# Side-chain changes in a minibinder against a winged helix-turn-helix regulator

A leucine in a loop between two strands was the most distinctive residue of the site on the target, a winged helix-turn-helix transcriptional regulator from Verrucomicrobiae. Nothing was measured experimentally: all structures and binding effects were computational predictions.

Target sequence: MRSIKKSPIVVTSPPPKQKLSRPALEKVAGIFSAFADATRLSILQELRGGRLSVGELVANLGTSQANISKHLKLLHQAGLLTREREGLQVFYKVSEDSVYEMCQFACKRLNENAQASITEDYFI

Starting 68-residue minibinder: SNYMSLEEIRAEFEADAEAVVEAKGFSAKLAQELQDNVDVFMDEIEEAESEEEREEIIAEFKRFLASL

The predicted pose of the binder on its target:
């Protein structure tokens, strides 16, 4: 008596994915745009160690107060930083550590490309 | 309601802050720190979704100055 084995064919379709509207895509682009500046990336790098005041960021980065304040506003408006007042000082910190996942994506790409060059080890 | 433009609100905040700087004899460092606070309050004014929220932020700024 021969047995016939049937292997079930499991057909799964991927879950439906809705395309983002133009306004939703513009919000996503706005977040990427907030990362797309060397001064703003420098600010994020400085904040790895915890919160800093505006004055501390100016001192650490060696650029004008007005320039730092402009970039902090842009990062805060994008939701990448939170801030609080303590006396006369305003302190900033990253809103959550996952902010750095975007930086690390770019750094990882650069490190992979640099393996033949070996001049930098990118990390933000 | 007495609607003020963003420029008018900033001018009033900066004038009030300057009066505090002069009355308290703030150093250049402290005056700059107070200006950083003005900029933060103005960001909040810009983001306010109603006249009532804007008025609350203006009142909060005046209380902040009074606390110095």
């Amino acid at each position: 008596m021969r047995s016939i084995k049937k292997s079930p064919i499991v057909v799964t379709s991927p879950p439906p994915k809705q395309k983002l509207s133009r306004p939703a895509l513009e919000k996503v682009a706005g977040i990427f745009s907030a990362f797309a500046d060397a001064t703003r990336l420098s600010i994020l790098q400085e904040l790895r160690g915890g919160r800093l005041s505006v004055g501390e960021l100016v001192a650490n980065l060696g650029t004008s107060q007005a320039n730092i304040s402009k970039h902090l506003k842009l990062l805060h408006q994008a939701g990448l930083l939170t801030r609080e007042r303590e006396g006369l000082q305003v302190f900033y910190k990253v809103s959550e550590d996952s902010v750095y996942e975007m930086c690390q994506f770019a750094c990882k790409r650069l490190n992979e490309n640099a393996q033949a060059s070996i001049t930098e080890d990118y990390f933000i | 309601s007495n609607y003020m433009s963003l420029e008018e609100i900033r001018a009033e905040f900066e004038a009030d802050a300057e009066a505090v700087v002069e009355a308290k004899g703030f150093s250049a460092k402290l005056a700059q720190e107070l200006q950083d606070n003005v900029d933060v309050f103005m960001d909040e004014i810009e983001e306010a979704e109603s006249e009532e929220e804007r008025e609350e932020i203006i009142a909060e700024f005046k209380r902040f100055l009074a606390s110095l």

That leucine, target L88, was surrounded by binder F26, L30, E33, L34 and L68, while binder N37 hydrogen-bonded to its backbone. Further along the binder's second helix, V40 lay against target R83 and V90, and acidic side chains paired with target K73, R83 and R85. Each trial mutated the binder and was compared with the parent sequence, meaning the best design up to that point.

## Trial 1: F41→L

F41→L was inferior by the score and was not kept. In the second helix, both phenylalanine and leucine rested against target R85. The variant also gained a hydrogen bond from the binder V40 backbone to target R83 and contact between binder F64 and target G87, so the contacts did not explain the loss.

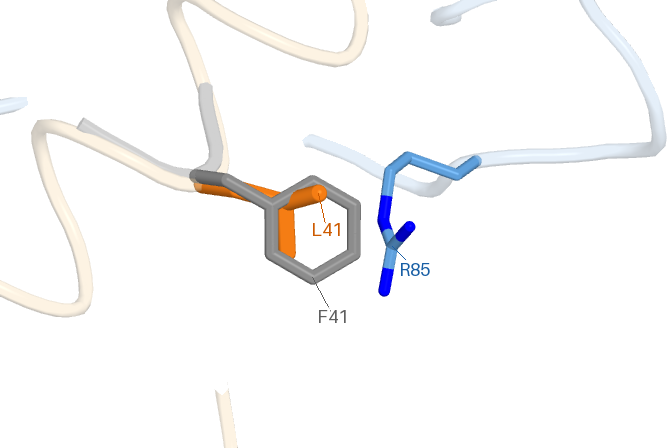
F41→L beside target R85, with the old side chain in gray, the new one in orange and the target in blue. Here and below, any dashes link polar atoms that lie close in one sampled model; the text goes by what most predictions agree on, which may be fewer bonds.

## Trial 2: L34→V + E44→D

L34→V + E44→D came out behind in the prediction. The shorter valine scarcely reached target L88, and binder F26 and L30 lost that leucine too, although binder F64 gained contact with it. Aspartate moved the salt bridge at position 44 from target R85 to R83. A looser enclosure of L88 was a plausible cost, but neither mutation was tested alone.

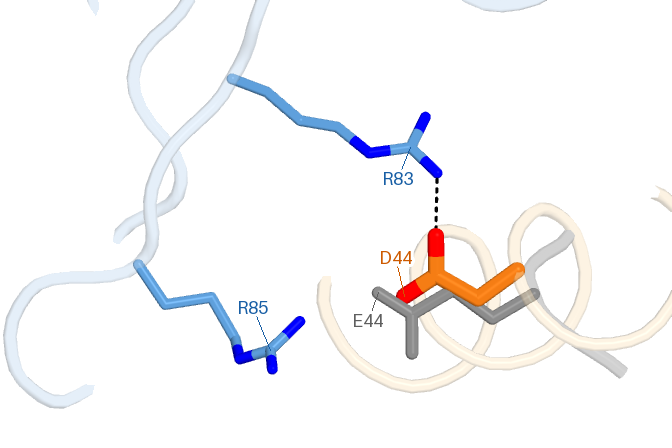
E44→D with target R83 and R85.

## Trial 3: E33→Q + N37→H

E33→Q + N37→H produced a large predicted loss. In the parent sequence, E33 lay against target L88 and N37 hydrogen-bonded to its backbone. The variant could not be placed reliably on the target. Histidine's ring may have fitted poorly where the small amide met the loop, though its effect was not separated from that of glutamine.

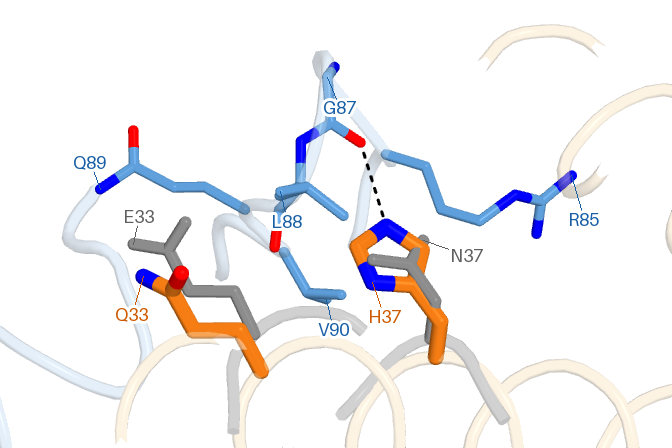
N37→H and E33→Q near target R85, G87, L88, Q89 and V90.

## Trial 4: L30→E

Predicted affinity was higher with L30→E, and this variant became the parent sequence. Early in the second helix, glutamate lay against target L88 just as leucine had, so no new contact accounted for the gain. One possibility was that its methylene groups supplied enough nonpolar contact while its charged tip suited the surrounding water.

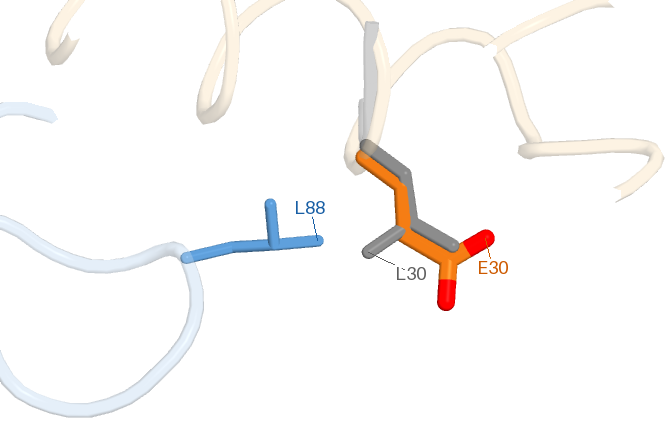
L30→E beside target L88.

## Trial 5: F26→H + E47→D + F64→K

F26→H + E47→D + F64→K was predicted to be severely damaging. Histidine in the binder loop kept little of phenylalanine's contact with target L88, and shortening E47 removed its hydrogen bond to target Q77. In the third helix, lysine formed a hydrogen bond to the backbone of target G87, which F64 had only grazed. That bond apparently did not offset the other changes.

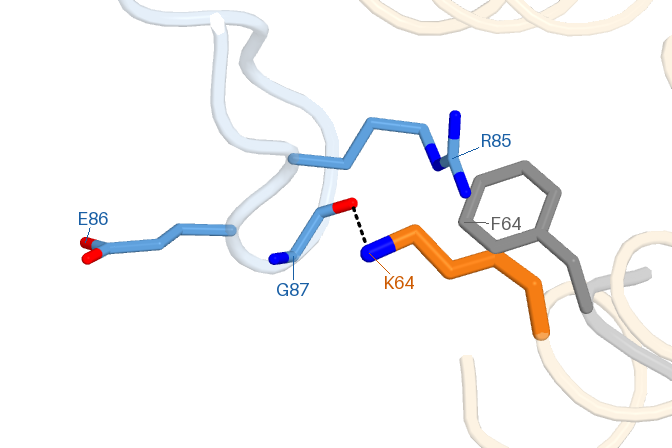
F64→K with target R85, E86 and G87.

## Trial 6: E33→L + F64→Y + L68→H

E33→L + F64→Y + L68→H came out far behind in the prediction. Binder positions 33 and 68 went from resting on target L88 to merely brushing it, and tyrosine, like F64, stayed at the fringe of the target loop. Binder L34 also lost target L88, and binder D36 lost target V54. This broad loss of nonpolar contact probably contributed.

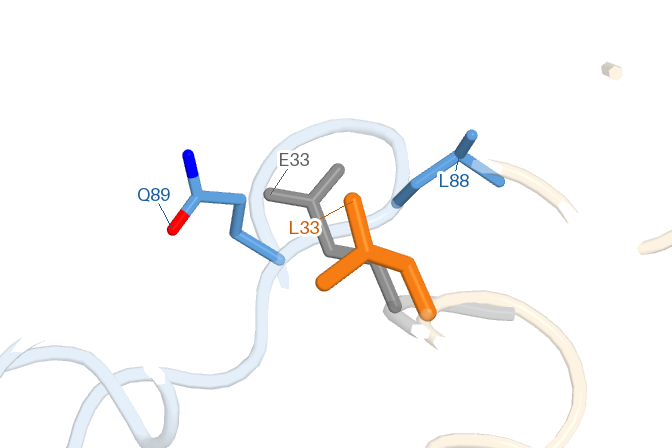
E33→L beside target L88 and Q89.

## Trial 7: E33→Q + E46→Q

With E33→Q + E46→Q, predicted affinity was lower. Both mutations removed a negative charge while preserving side-chain length. Binder Q33 still lay against target L88, whereas the salt bridge from position 46 to target K73 became a hydrogen bond. Weaker attraction to this basic site was a reasonable inference, with either position potentially responsible.

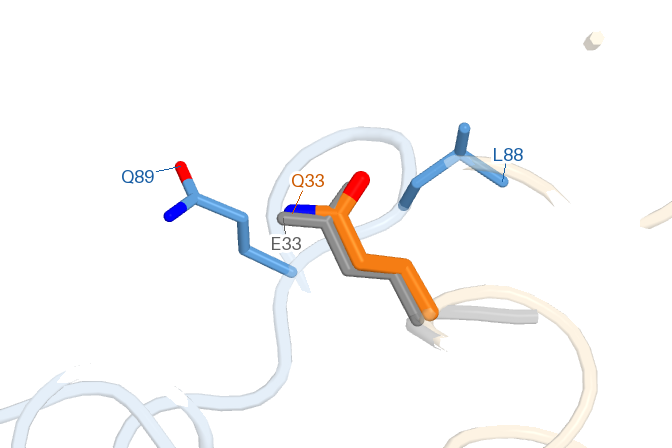
E33→Q with target L88 and Q89.

## Trial 8: E33→S + E44→A + L68→Q

E33→S + E44→A + L68→Q was markedly inferior by the score. Binder E33 and L68 had flanked target L88, while E44 only skimmed target R83 in this parent sequence. No dependable binding arrangement emerged for the variant. Shrinking one neighbor of L88, making another polar and removing acidic groups could each have contributed.

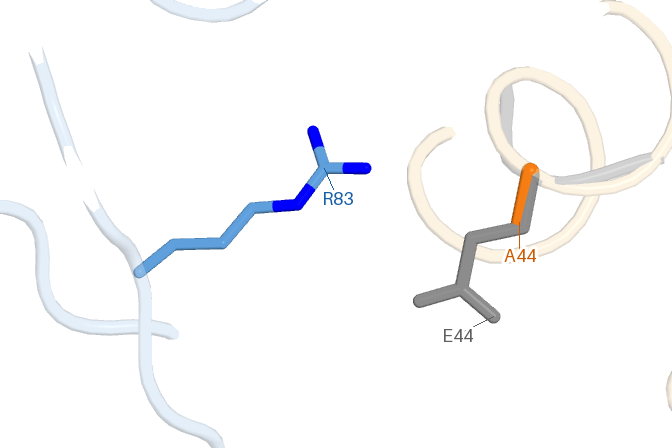
E44→A near target R83, with the variant overlaid on the earlier design's pose.

## Trial 9: N37→H + E47→L

A large predicted loss followed N37→H + E47→L. The original side chains had hydrogen-bonded to the target L88 backbone and to target Q77, respectively, and leucine's side chain could offer no such bond. The variant's placement was too uncertain to assign contacts. Both variants containing H37 behaved this way, which cast suspicion on histidine without isolating it.

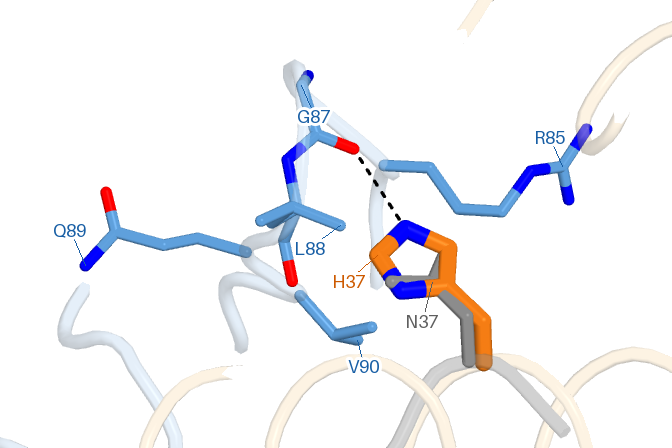
N37→H among target R85, G87, L88, Q89 and V90.

## Trial 10: F26→Y

F26→Y was predicted to be tolerated, with essentially no change, and the parent sequence was retained. Tyrosine lay against target L88 as phenylalanine had. This suggested that the aromatic ring provided the useful contact from the binder loop and that the added hydroxyl mattered little.

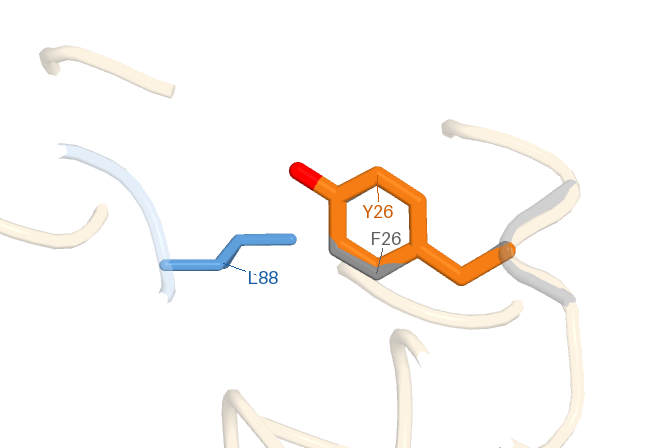
F26→Y beside target L88.

## Trial 11: E30→I + E44→D

E30→I + E44→D was predicted to be damaging. Isoleucine preserved glutamate's contact with target L88, but binder F26 lost its own. Aspartate formed a salt bridge with target R83, which E44 had hardly reached. As in trial 2, that bridge accompanied a net loss, and returning position 30 to a hydrophobic residue may have undone the earlier gain.

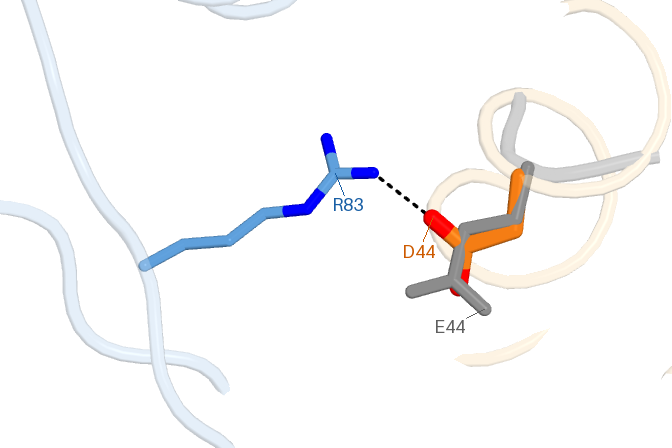
E44→D beside target R83.

## Trial 12: F26→T + E33→Y + D39→A

Predicted affinity was much lower with F26→T + E33→Y + D39→A. Threonine gave up the ring's contact with target L88, while tyrosine stayed against that leucine and added a hydrogen bond to its backbone. Position 39 exchanged a marginal contact with target S69 for one with R83.

The binder also shifted, gaining contacts with target A66 and S69 as its E30 and L34 left target L88 and its D36 left target V54. The new interactions seemed a poor substitute for the original fit.

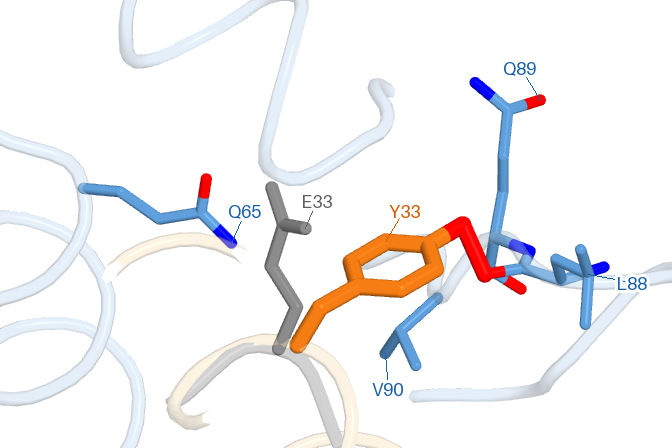
E33→Y with target Q65, L88, Q89 and V90, with the old binder overlaid on the new pose.

## Trial 13: N37→M

N37→M came out behind in the prediction. Methionine spread across target R85, L88 and V90 but gave up asparagine's hydrogen bond to the L88 backbone. This single mutation suggested that a polar partner for the loop backbone was worth more here than added nonpolar surface.

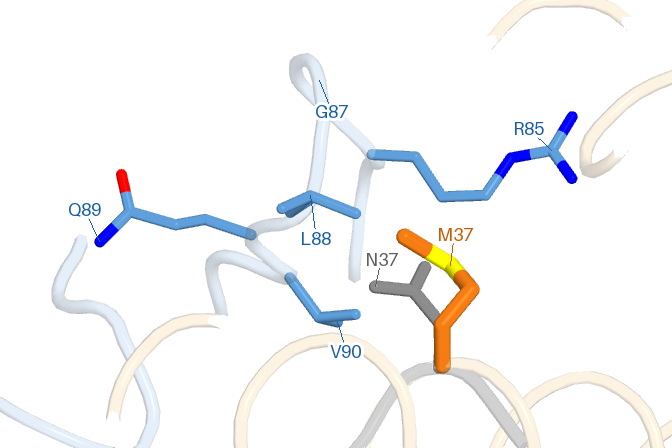
N37→M among target R85, G87, L88, Q89 and V90.

## Trial 14: E7→A + V40→A + A66→E

E7→A + V40→A + A66→E resulted in a predicted loss. Positions 7 and 66, in the binder's first and third helices, made no persistent target contact before or after. Alanine at 40 still met target R83 and V90, and binder E44 gained a salt bridge to R83. The contacts gave no clear explanation, although alanine presumably filled the space less fully than valine.

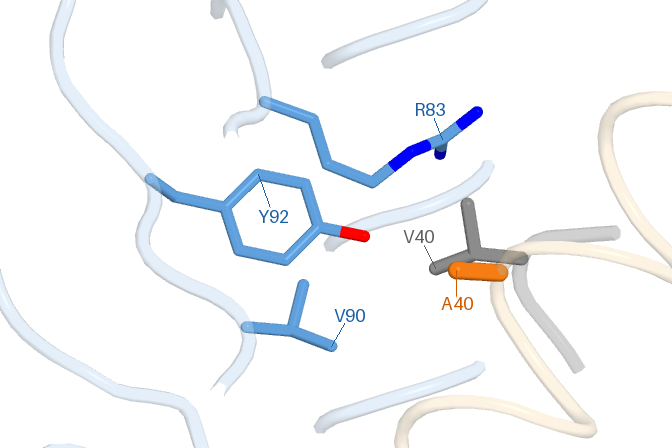
V40→A with target R83, V90 and Y92.

## Trial 15: F13→L + D36→A

F13→L + D36→A was superior by the score, and both mutations joined E30 in the parent sequence. Position 13, in the first helix, had no lasting target contact with either side chain. Alanine at 36 remained against target V54 but lost aspartate's hydrogen bond to target Q65.

Nearby, the binder Q32 backbone bonded to Q65, binder D39 bonded to target S69, and binder E33 settled against target Q89, although binder D43 lost its salt bridge to target K73. A small nonpolar residue may have seated the helix better beside V54, but an indirect effect of binder L13 could not be excluded.

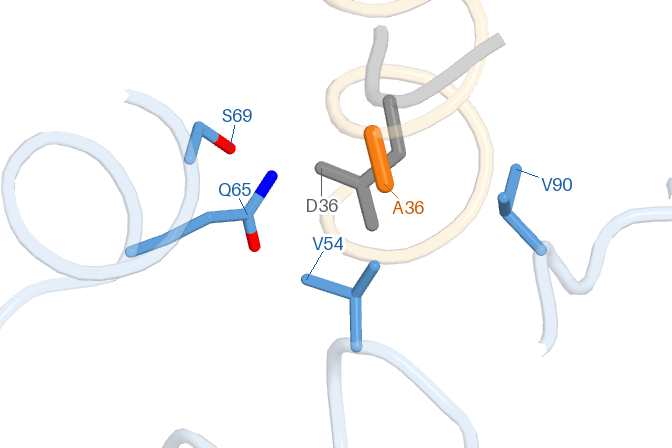
D36→A with target V54, Q65, S69 and V90.

## Trial 16: E33→L

E33→L lowered predicted affinity. Leucine preserved the packing against target L88 and Q89 but could not reproduce glutamate's hydrogen bond to Q89. With no other mutation present, the result implied that the carboxylate contributed through that bond, its charge or both.

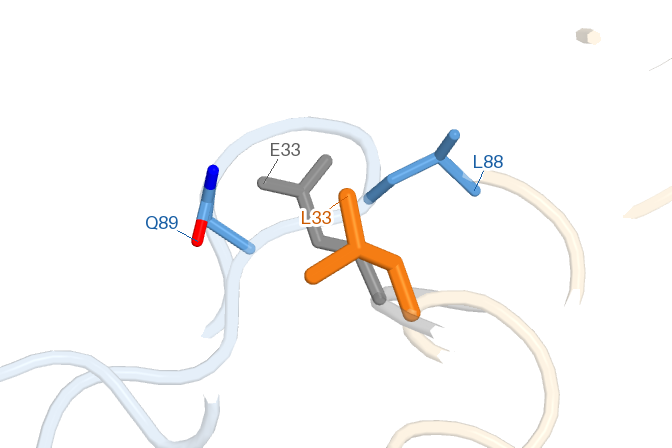
E33→L near target L88 and Q89.

## Trial 17: E30→D + A36→G + D43→T

E30→D + A36→G + D43→T was far inferior by the score. Binder E30 had contacted target L88, binder A36 had met target V54, and binder D43 had lain against target K73 while pairing with R83. The modelled complex was too uncertain to show what replaced these contacts. Shorter reach at 30, glycine's tendency to destabilize helices and the lost charge at 43 were all possible causes.

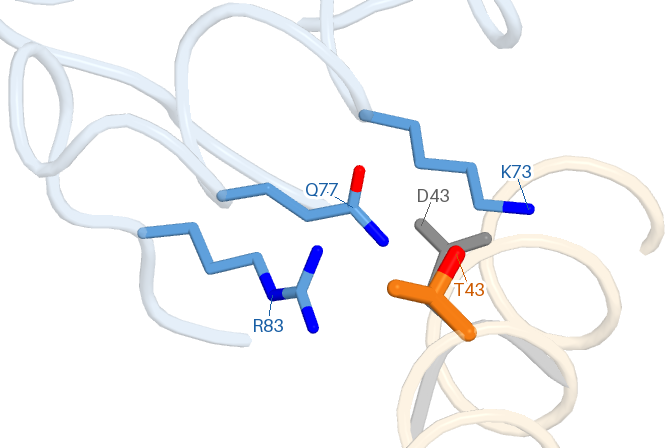
D43→T near target K73, Q77 and R83, with the variant overlaid on the earlier design's pose.

## Trial 18: F41→L + F64→M + A66→E

F41→L + F64→M + A66→E was predicted to be advantageous, and all three mutations were kept. Leucine retained little of phenylalanine's contact with target R85, and position 66 stayed off the interface. Flexible methionine settled against target G87, which F64 had only grazed. Binder E33 gained hydrogen bonds to target S53 and the G55 backbone, and binder A36 met target Q65, while the bonds gained by binder Q32 and D39 in trial 15 disappeared.

F41→L alone had been a predicted loss in the starting design, and A66→E had belonged to an inferior combination. Methionine was therefore a plausible contributor, but the gain may have depended on the combination or on the changed parent sequence.

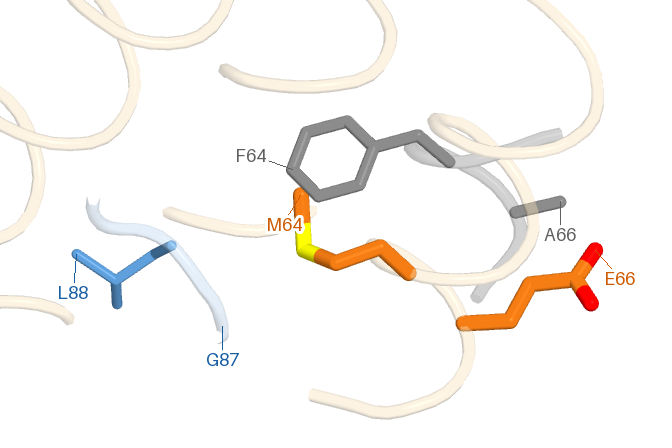
F64→M and A66→E with target G87 and L88.

## F13→L + L30→E + D36→A + F41→L + F64→M + A66→E

The best design combined the mutations of trials 4, 15 and 18. It came out far ahead of the starting design in the prediction, and its interface was modelled with confidence.

Final sequence: SNYMSLEEIRAELEADAEAVVEAKGFSAKEAQELQANVDVLMDEIEEAESEEEREEIIAEFKRMLESL

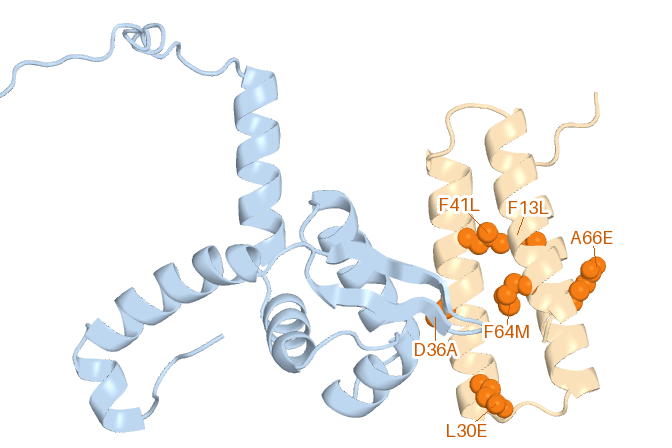
The whole final complex, with the target in pale blue, the binder in pale orange and side chains that differ from the start as orange spheres.

## What the predictions favored

The predictions favored a binder that enclosed target L88 while offering polar partners to its loop. The enclosure used an aromatic ring at binder position 26, leucines at 34 and 68, and glutamates at 30 and 33, each glutamate being superior to leucine by the score. Binder E33 also hydrogen-bonded to target S53, G55 and Q89. Asparagine was preferred at 37, where it bonded to target R85 and the G87 and L88 backbones, and binder M64 lay against G87.

Along the rest of the second helix, the favored design set Q32 and D39 against target Q65, a small alanine at 36 against target V54, and valine at 40 against target R83 and V90. Acidic side chains completed the interface: binder D43 paired with target K73, binder E44 with target R83 and R85, and binder E47 with target Q77.

The predictions disfavored trading the hydrogen-bonding side chains at 33 or 37 for hydrophobic ones. With less certainty, because the mutations came in groups, they also argued against histidine at 37, glycine at 36, shortening the acids at 44 and 47, removing negative charge opposite the target's basic residues, and thinning the enclosure around target L88.